Nanobody design against a CENP-V/GFA domain-containing protein

The target was a CENP-V/GFA domain-containing protein, or possibly one domain of it. Its site spanned strands, loops and helices, mixing charged and hydrophobic side chains.

Target sequence: MGEEYKVCCDCGSVEATMYGVPRVTGICHCSDCRELRQVPFFQVVAYEEPNLKLTKGEDNVMGFQHPTKRMKRIFCKSCGETIYSTNGMNWKIVSQLLVKKSNDNELPEIMKPRAHFFYSSRVIDVNDNLPGKD

Starting nanobody: QVQLQESGGGLVQAGGSLRLSCAASGSISSLLLMDWDRQAPGKQRELVATIYSNDNILYADSVKGRFTISRDNAKNTVYLQMNSLKPEDTAVYYCNAFKYDDGHRLIRYWGQGTQVTVSS

Modelled complex:
């Protein structure tokens, strides 16, 4: 039996539960993440689809399917906070910062960043010892 | 084109040990990570342990302290040492590898799996 981890939106009306160990954790530099989130990189915790479920407020979310990307963003209708997004590998992806905020400003050890993804698409250099920089 | 070959599965009594091996070959430069999943009959596949190319390691809580993942870079082989085995560890164990494809996609490669059966 694996552990459960929860995230919630700012207003508290939507909650998601992640089951067990994430498939990957790290820092995504792909243009899709940067464009959809309007950030220079996006810190991710990725689960395969069955291992993340909305467990509170599932009727209080909306989705935005980008018209030209395979990503869909799921967010709270009340406060607008993104709970997770999807990708073409059938994963559900949560912001590491949302995890941290939802857990007393502590990021669980299993969710700490462990690699860079798509570093060749970066818009800023990150000076750390994580793999994936090519 | 990455090929993964698992070995080391078998039948063992509870409390015993097994060592699984996963040898990687082909275009294996720039592999980002390798990991082990398992799937018991009628259950969802679960991630057991991960090793990144810089030796960062992650374990599922259910195996922490009992299983150890390691890598031999000279042989391009990842191992899963499984100690203090329990009947609940009975599953097919799959090796996975993840690599970039230059086209900005992360590609997952997996083996055929190796059966581990733990009798009580």

All structures and binding outcomes here were computed predictions, and none was measured. Numbering is sequential along each chain, and residues belong to the nanobody unless marked as the target's. Each design was built on, and compared with, the best one so far, called the template.

1. The variant with phenylalanine 98 to tyrosine and histidine 104 to arginine, both in CDR3, was predicted to bind more avidly and became the template. Phe98 had rested against target Arg23 and Trp91, whereas Tyr98, with its added hydroxyl, hydrogen-bonded to that arginine. Arg104 lost the histidine's hydrogen bond to target Ser121 and only grazed target Phe118. Neither replacement was tested alone.

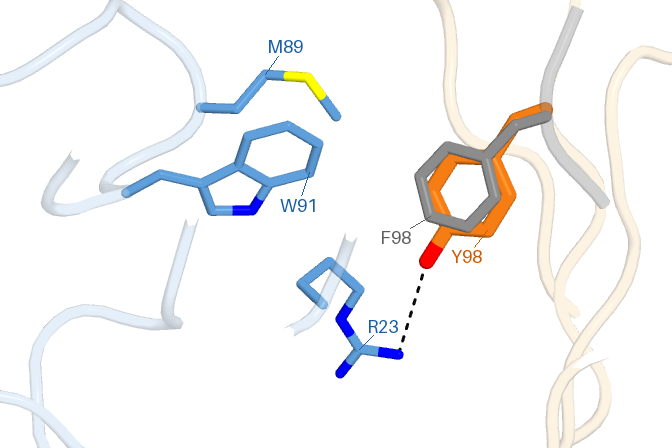
Phenylalanine 98 to tyrosine, old side chain gray and new orange, with target Arg23, Met89 and Trp91 in blue. In every panel, a dashed line is a polar contact in that particular model; only those that persist from model to model count as bonds in the text.

2. With leucine 32 to glycine and tyrosine 98 to lysine, the modelled complex seemed far more loosely bound, and both were discarded. Leu32 in CDR1 had leaned on target Phe117, and Tyr98 had bonded to target Arg23. No reliable pose emerged, so lost hydrophobic bulk and repulsion between lysine and arginine remained only possible causes.

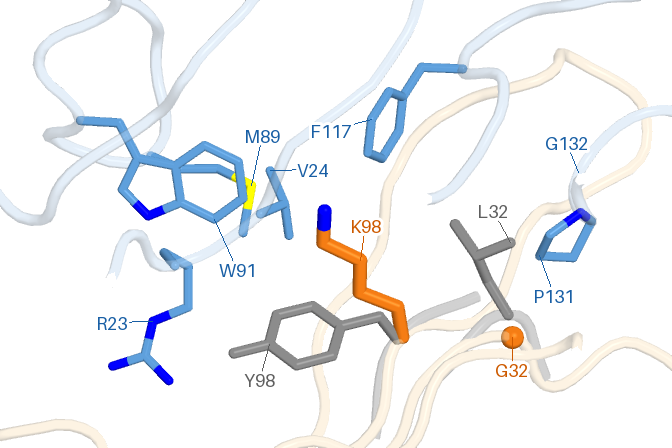
Leucine 32 to glycine and tyrosine 98 to lysine, overlaid on the template's pose, with target Arg23, Trp91 and Phe117.

3. Leucine 58 to phenylalanine in CDR2 made the nanobody far less sticky in the prediction and was rejected. The ring met target Val21 and Arg114 in place of target Ile110, while framework Leu47 lost its contact with target Arg23. The larger side chain may have fitted poorly here.

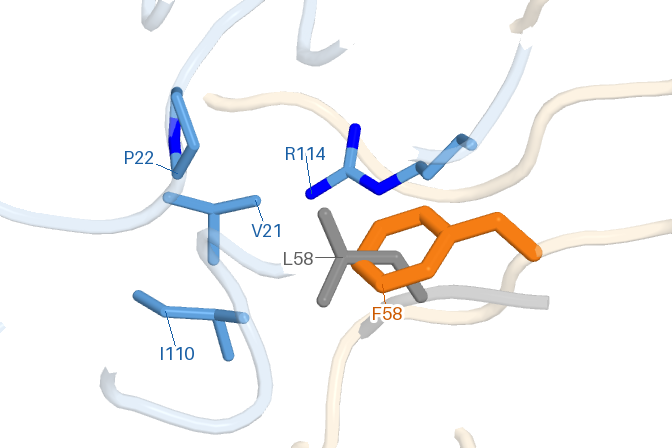
Leucine 58 to phenylalanine, with target Val21, Ile110 and Arg114.

4. Tyrosine 59 to histidine with arginine 105 to glutamate improved predicted affinity, and both were kept. Position 59 in CDR2 only brushed target Val21 before and after. In CDR3, Arg105 had scarcely reached target Phe118, whereas Glu105 formed a salt bridge with target Arg70. Tyr98 also settled against target Trp91. The charge pairing plausibly helped, although it was not isolated.

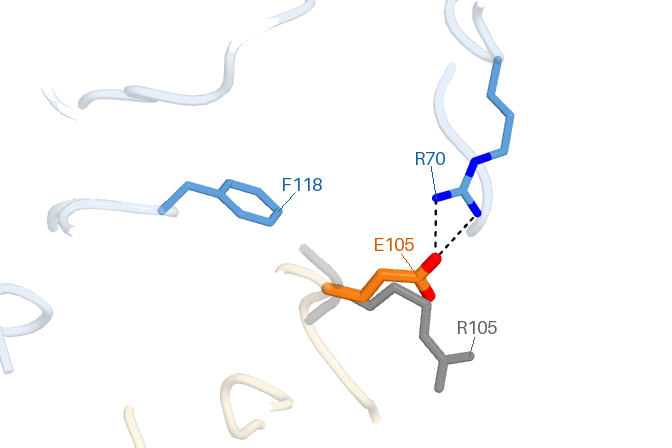
Arginine 105 to glutamate, with target Arg70 and Phe118.

5. Computed binding after tyrosine 52 to glutamate and tyrosine 100 to arginine was much weaker, and the template stood. Tyr52 in CDR2 had covered target Arg114 and Ala115, and Tyr100 in CDR3 had covered target Phe117 and Phe118. The variant could not be placed with confidence, but charged side chains were probably poor substitutes for those rings.

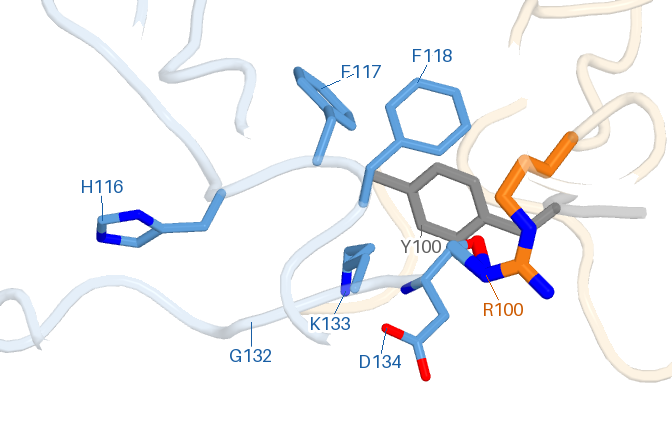
Tyrosine 100 to arginine, with target His116, Phe117 and Phe118.

6. The leucine 58 to asparagine variant behaved as a compromised binder in the prediction and was set aside. Leucine had lain against target Ile110 and Arg114, which the polar asparagine hardly reached in this design, suggesting a loss of packing with nothing in return.

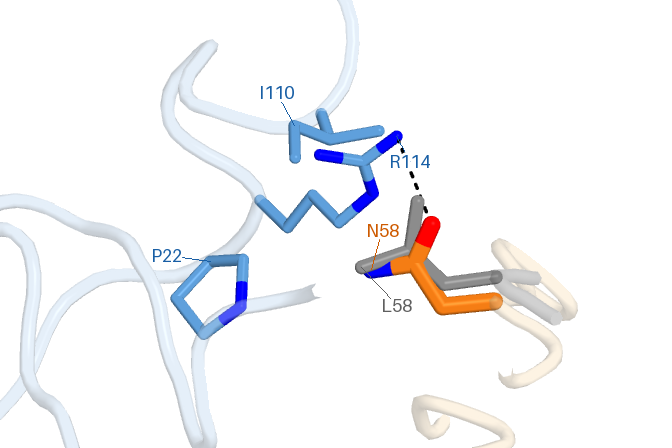
Leucine 58 to asparagine, with target Pro22, Ile110 and Arg114.

7. The variant with histidine 59 to valine and asparagine 96 to glutamate was expected to bind far less avidly and was dropped. Position 59 stayed marginal. Glu96 in CDR3 turned a glancing contact with target Arg23 into a salt bridge, but Leu32 came away from target Ala115 and Pro131. The new pairing may have come at the expense of packing elsewhere.

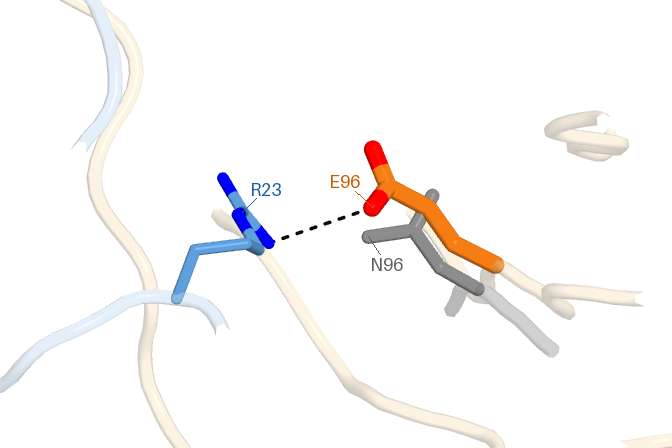
Asparagine 96 to glutamate, with target Arg23.

8. With serine 53 to methionine and asparagine 54 to glutamine in CDR2, the modelled complex seemed much looser, and neither was kept. Unlike serine, Met53 reached target Ala115 and Phe117, but Gln54 gave up the asparagine's contact with target Pro131. Leu32 lost target Ala115 and Pro131, so methionine may have competed for surface already in use.

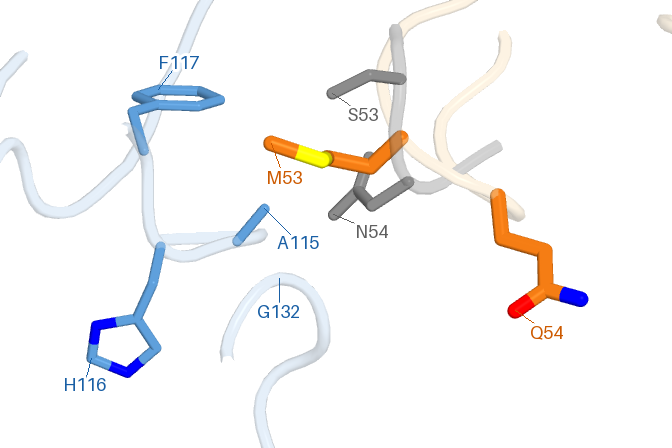
Serine 53 to methionine and asparagine 54 to glutamine, the template overlaid on the new pose, with target Ala115 and Phe117.

9. Leucine 58 to tyrosine was predicted to render the nanobody far less sticky and was rejected. Tyr58 retained target Arg114 but lost target Ile110, and Leu106 parted from target Trp91. As with phenylalanine, an aromatic ring seemed too bulky for this position.

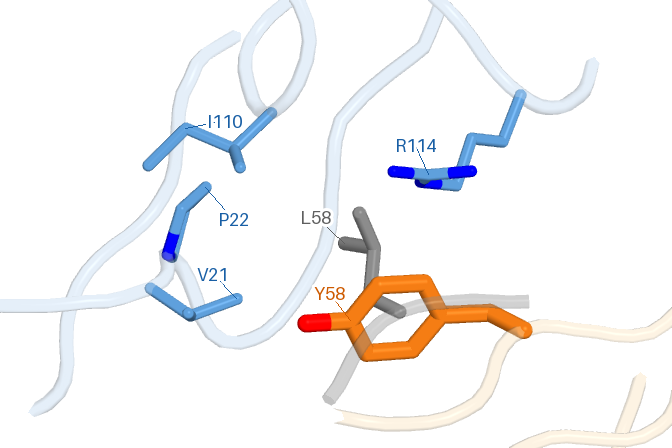
Leucine 58 to tyrosine, with target Val21, Ile110 and Arg114.

10. Tyrosine 100 to phenylalanine improved computed affinity and entered the template. The ring still lay against target Phe117 and Phe118, although the hydrogen bond to the latter's backbone disappeared. This hydrophobic patch may have favored a plain ring because the bond did not repay the cost of taking a hydroxyl out of water.

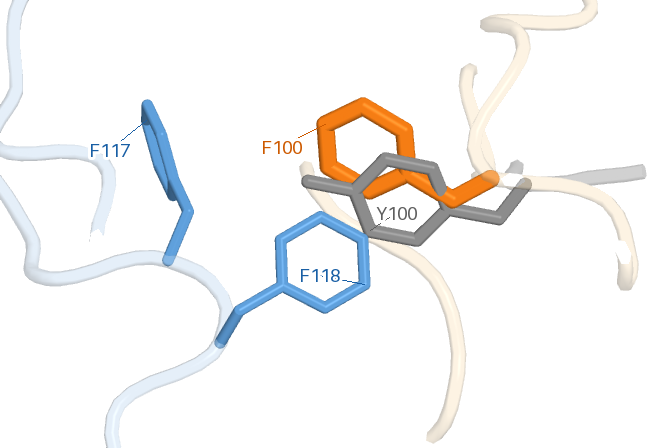
Tyrosine 100 to phenylalanine, the template overlaid on the new pose, with target Phe117 and Phe118.

11. Predicted binding after asparagine 96 to aspartate and phenylalanine 100 to tyrosine was far weaker, and both were discarded. Asp96 found no stable partner, while Tyr100 left target Phe118 and bonded to the backbone of target His116. The pose shifted, and the hydrogen bonds from Tyr52 to target Thr25 and from Tyr98 to target Arg23 were lost. The drop seemed larger than undoing design 10 would explain, suggesting that aspartate contributed.

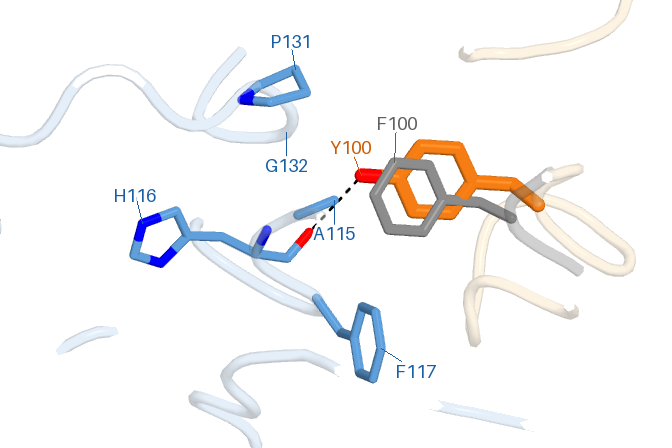
Phenylalanine 100 to tyrosine, the template overlaid on the new pose, with target His116 and Phe117.

12. The variant with asparagine 96 to isoleucine and arginine 104 to serine was modelled as roughly equivalent to the template, which stayed. Ile96 made no lasting contact, and Ser104 kept target Phe118 but lost a salt bridge with target Asp32. Relief of repulsion from target Lys69, and a new bridge from framework Arg45 to target Glu48, may have compensated.

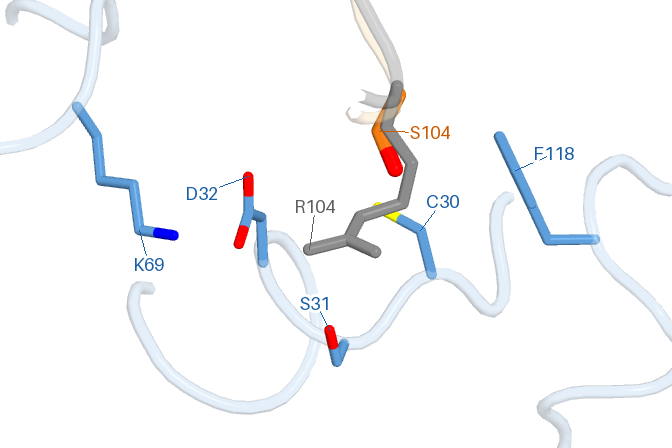
Arginine 104 to serine, with target Asp32, Lys69 and Phe118.

13. The variant with leucine 32 to phenylalanine, leucine 58 to asparagine and aspartate 102 to glutamate was predicted to bind more avidly, and all three were kept. Phe32 held target Phe117 and also reached target Val24, while position 102 in CDR3 stayed off the interface. Unlike in design 6, the Asn58 amide hydrogen-bonded to target Arg114 and the backbone of target Ile110. Its role apparently depended on the surrounding sequence, and no single replacement could be credited.

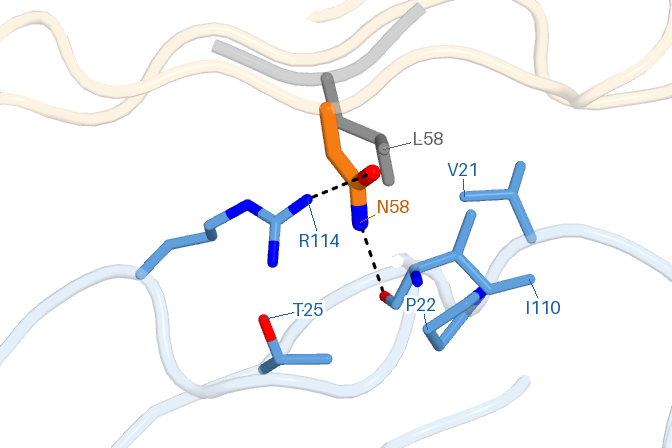
Leucine 58 to asparagine, with target Val21, Ile110 and Arg114.

14. With serine 30 to asparagine and leucine 33 to lysine in CDR1, the computed complex seemed far more loosely bound, and the template stood. Ser30 had made no stable contact, and Leu33 had skimmed target Arg23 and Val24. Lysine may have repelled that arginine, but there was no dependable pose to confirm it.

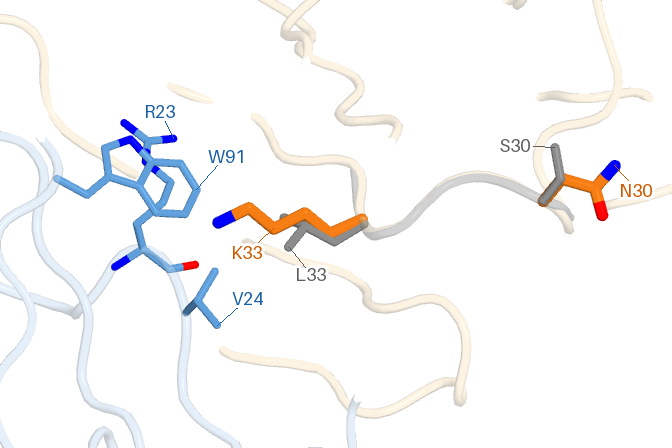
Serine 30 to asparagine and leucine 33 to lysine, overlaid on the template's pose, with target Arg23, Val24 and Trp91.

15. Aspartate 35 to serine in CDR1 and isoleucine 107 to valine in CDR3 made the nanobody stickier in the prediction, and both were adopted. Ser35 surrendered a salt bridge with target Arg23, and position 107, previously free, just brushed target Met89. Framework Gln44 gained a hydrogen bond to target Asn51, but the contacts did not clearly explain the improvement.

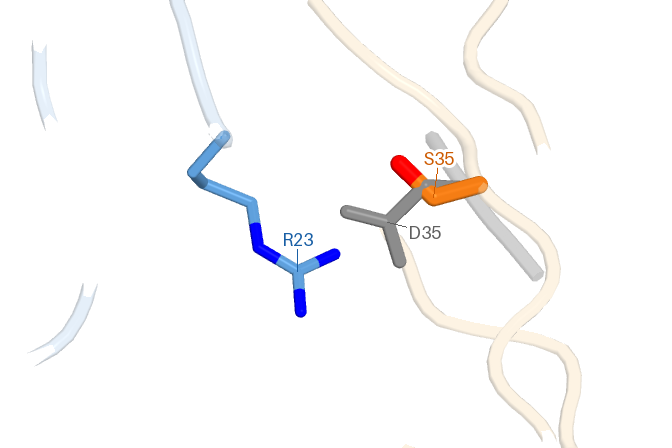
Aspartate 35 to serine, with target Arg23.

16. Expected binding after asparagine 58 to proline was much weaker, and the replacement was rejected. Asn58 had touched target Val21 and bonded to target Ile110 and Arg114, whereas proline held none of them. Asn54 also lost its hydrogen bonds to the backbone of target Arg114 and Pro131. Proline cannot donate a hydrogen bond, and its rigidity may have distorted CDR2.

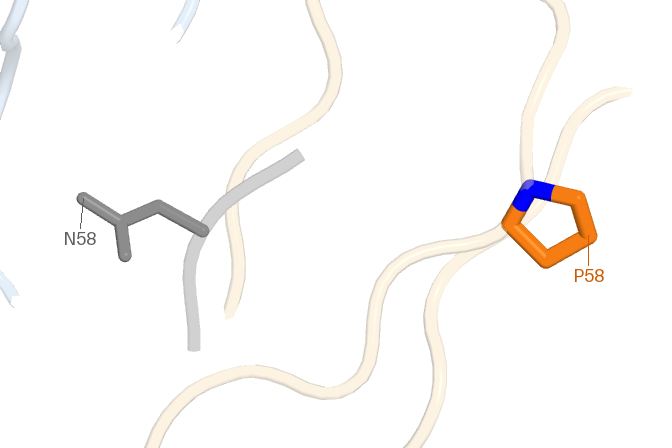
Asparagine 58 to proline, with the template overlaid on the new pose.

Design 15 was the best overall, with a confidently modelled interface and far stronger predicted binding than the start. It combined the replacements from designs 1, 4, 10, 13 and 15.

Final nanobody: QVQLQESGGGLVQAGGSLRLSCAASGSISSLFLMSWDRQAPGKQRELVATIYSNDNINHADSVKGRFTISRDNAKNTVYLQMNSLKPEDTAVYYCNAYKFDEGRELVRYWGQGTQVTVSS

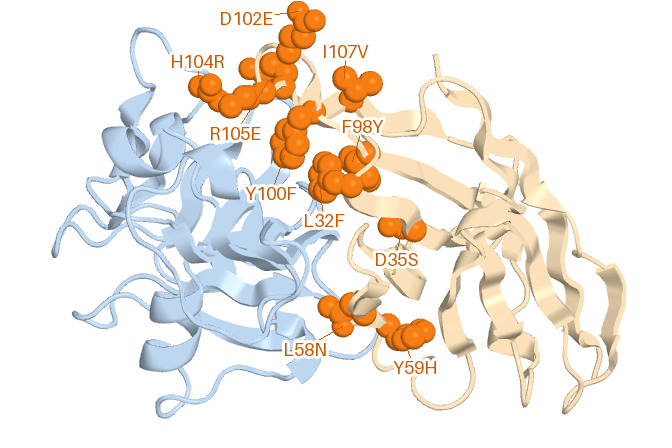
The final complex, target pale blue and nanobody pale orange, with side chains that differ from the start as orange spheres.

The predictions favored aromatic side chains over target Phe117 and Phe118, supplied by Phe32, Tyr52 and Phe100. Of these, only phenylalanine at 100 was isolated as a gain. Around target Ile110, Arg114 and Pro131, the best design used small hydrogen-bonding amides at 54, 56 and 58, although Asn58 was favored only alongside other replacements. Target Arg23 was met by Asp37, Asn96 and Tyr98, while Leu47 and Leu106 covered target Val21 and Trp91 respectively. Glu105 paired with target Arg70, and Arg45 and Arg108 with target Glu48, whereas the Arg104 salt bridge appeared dispensable.

The predictions disfavored aromatic rings or proline at 58. They also went against designs carrying glycine at 32, lysine at 33 or 98, charges at 52 and 100, longer side chains at 53 and 54, or an acid at 96, though each was tested only as part of a pair. Overall, they favored preserving the packing and hydrogen bonds over adding negative charge around target Arg23.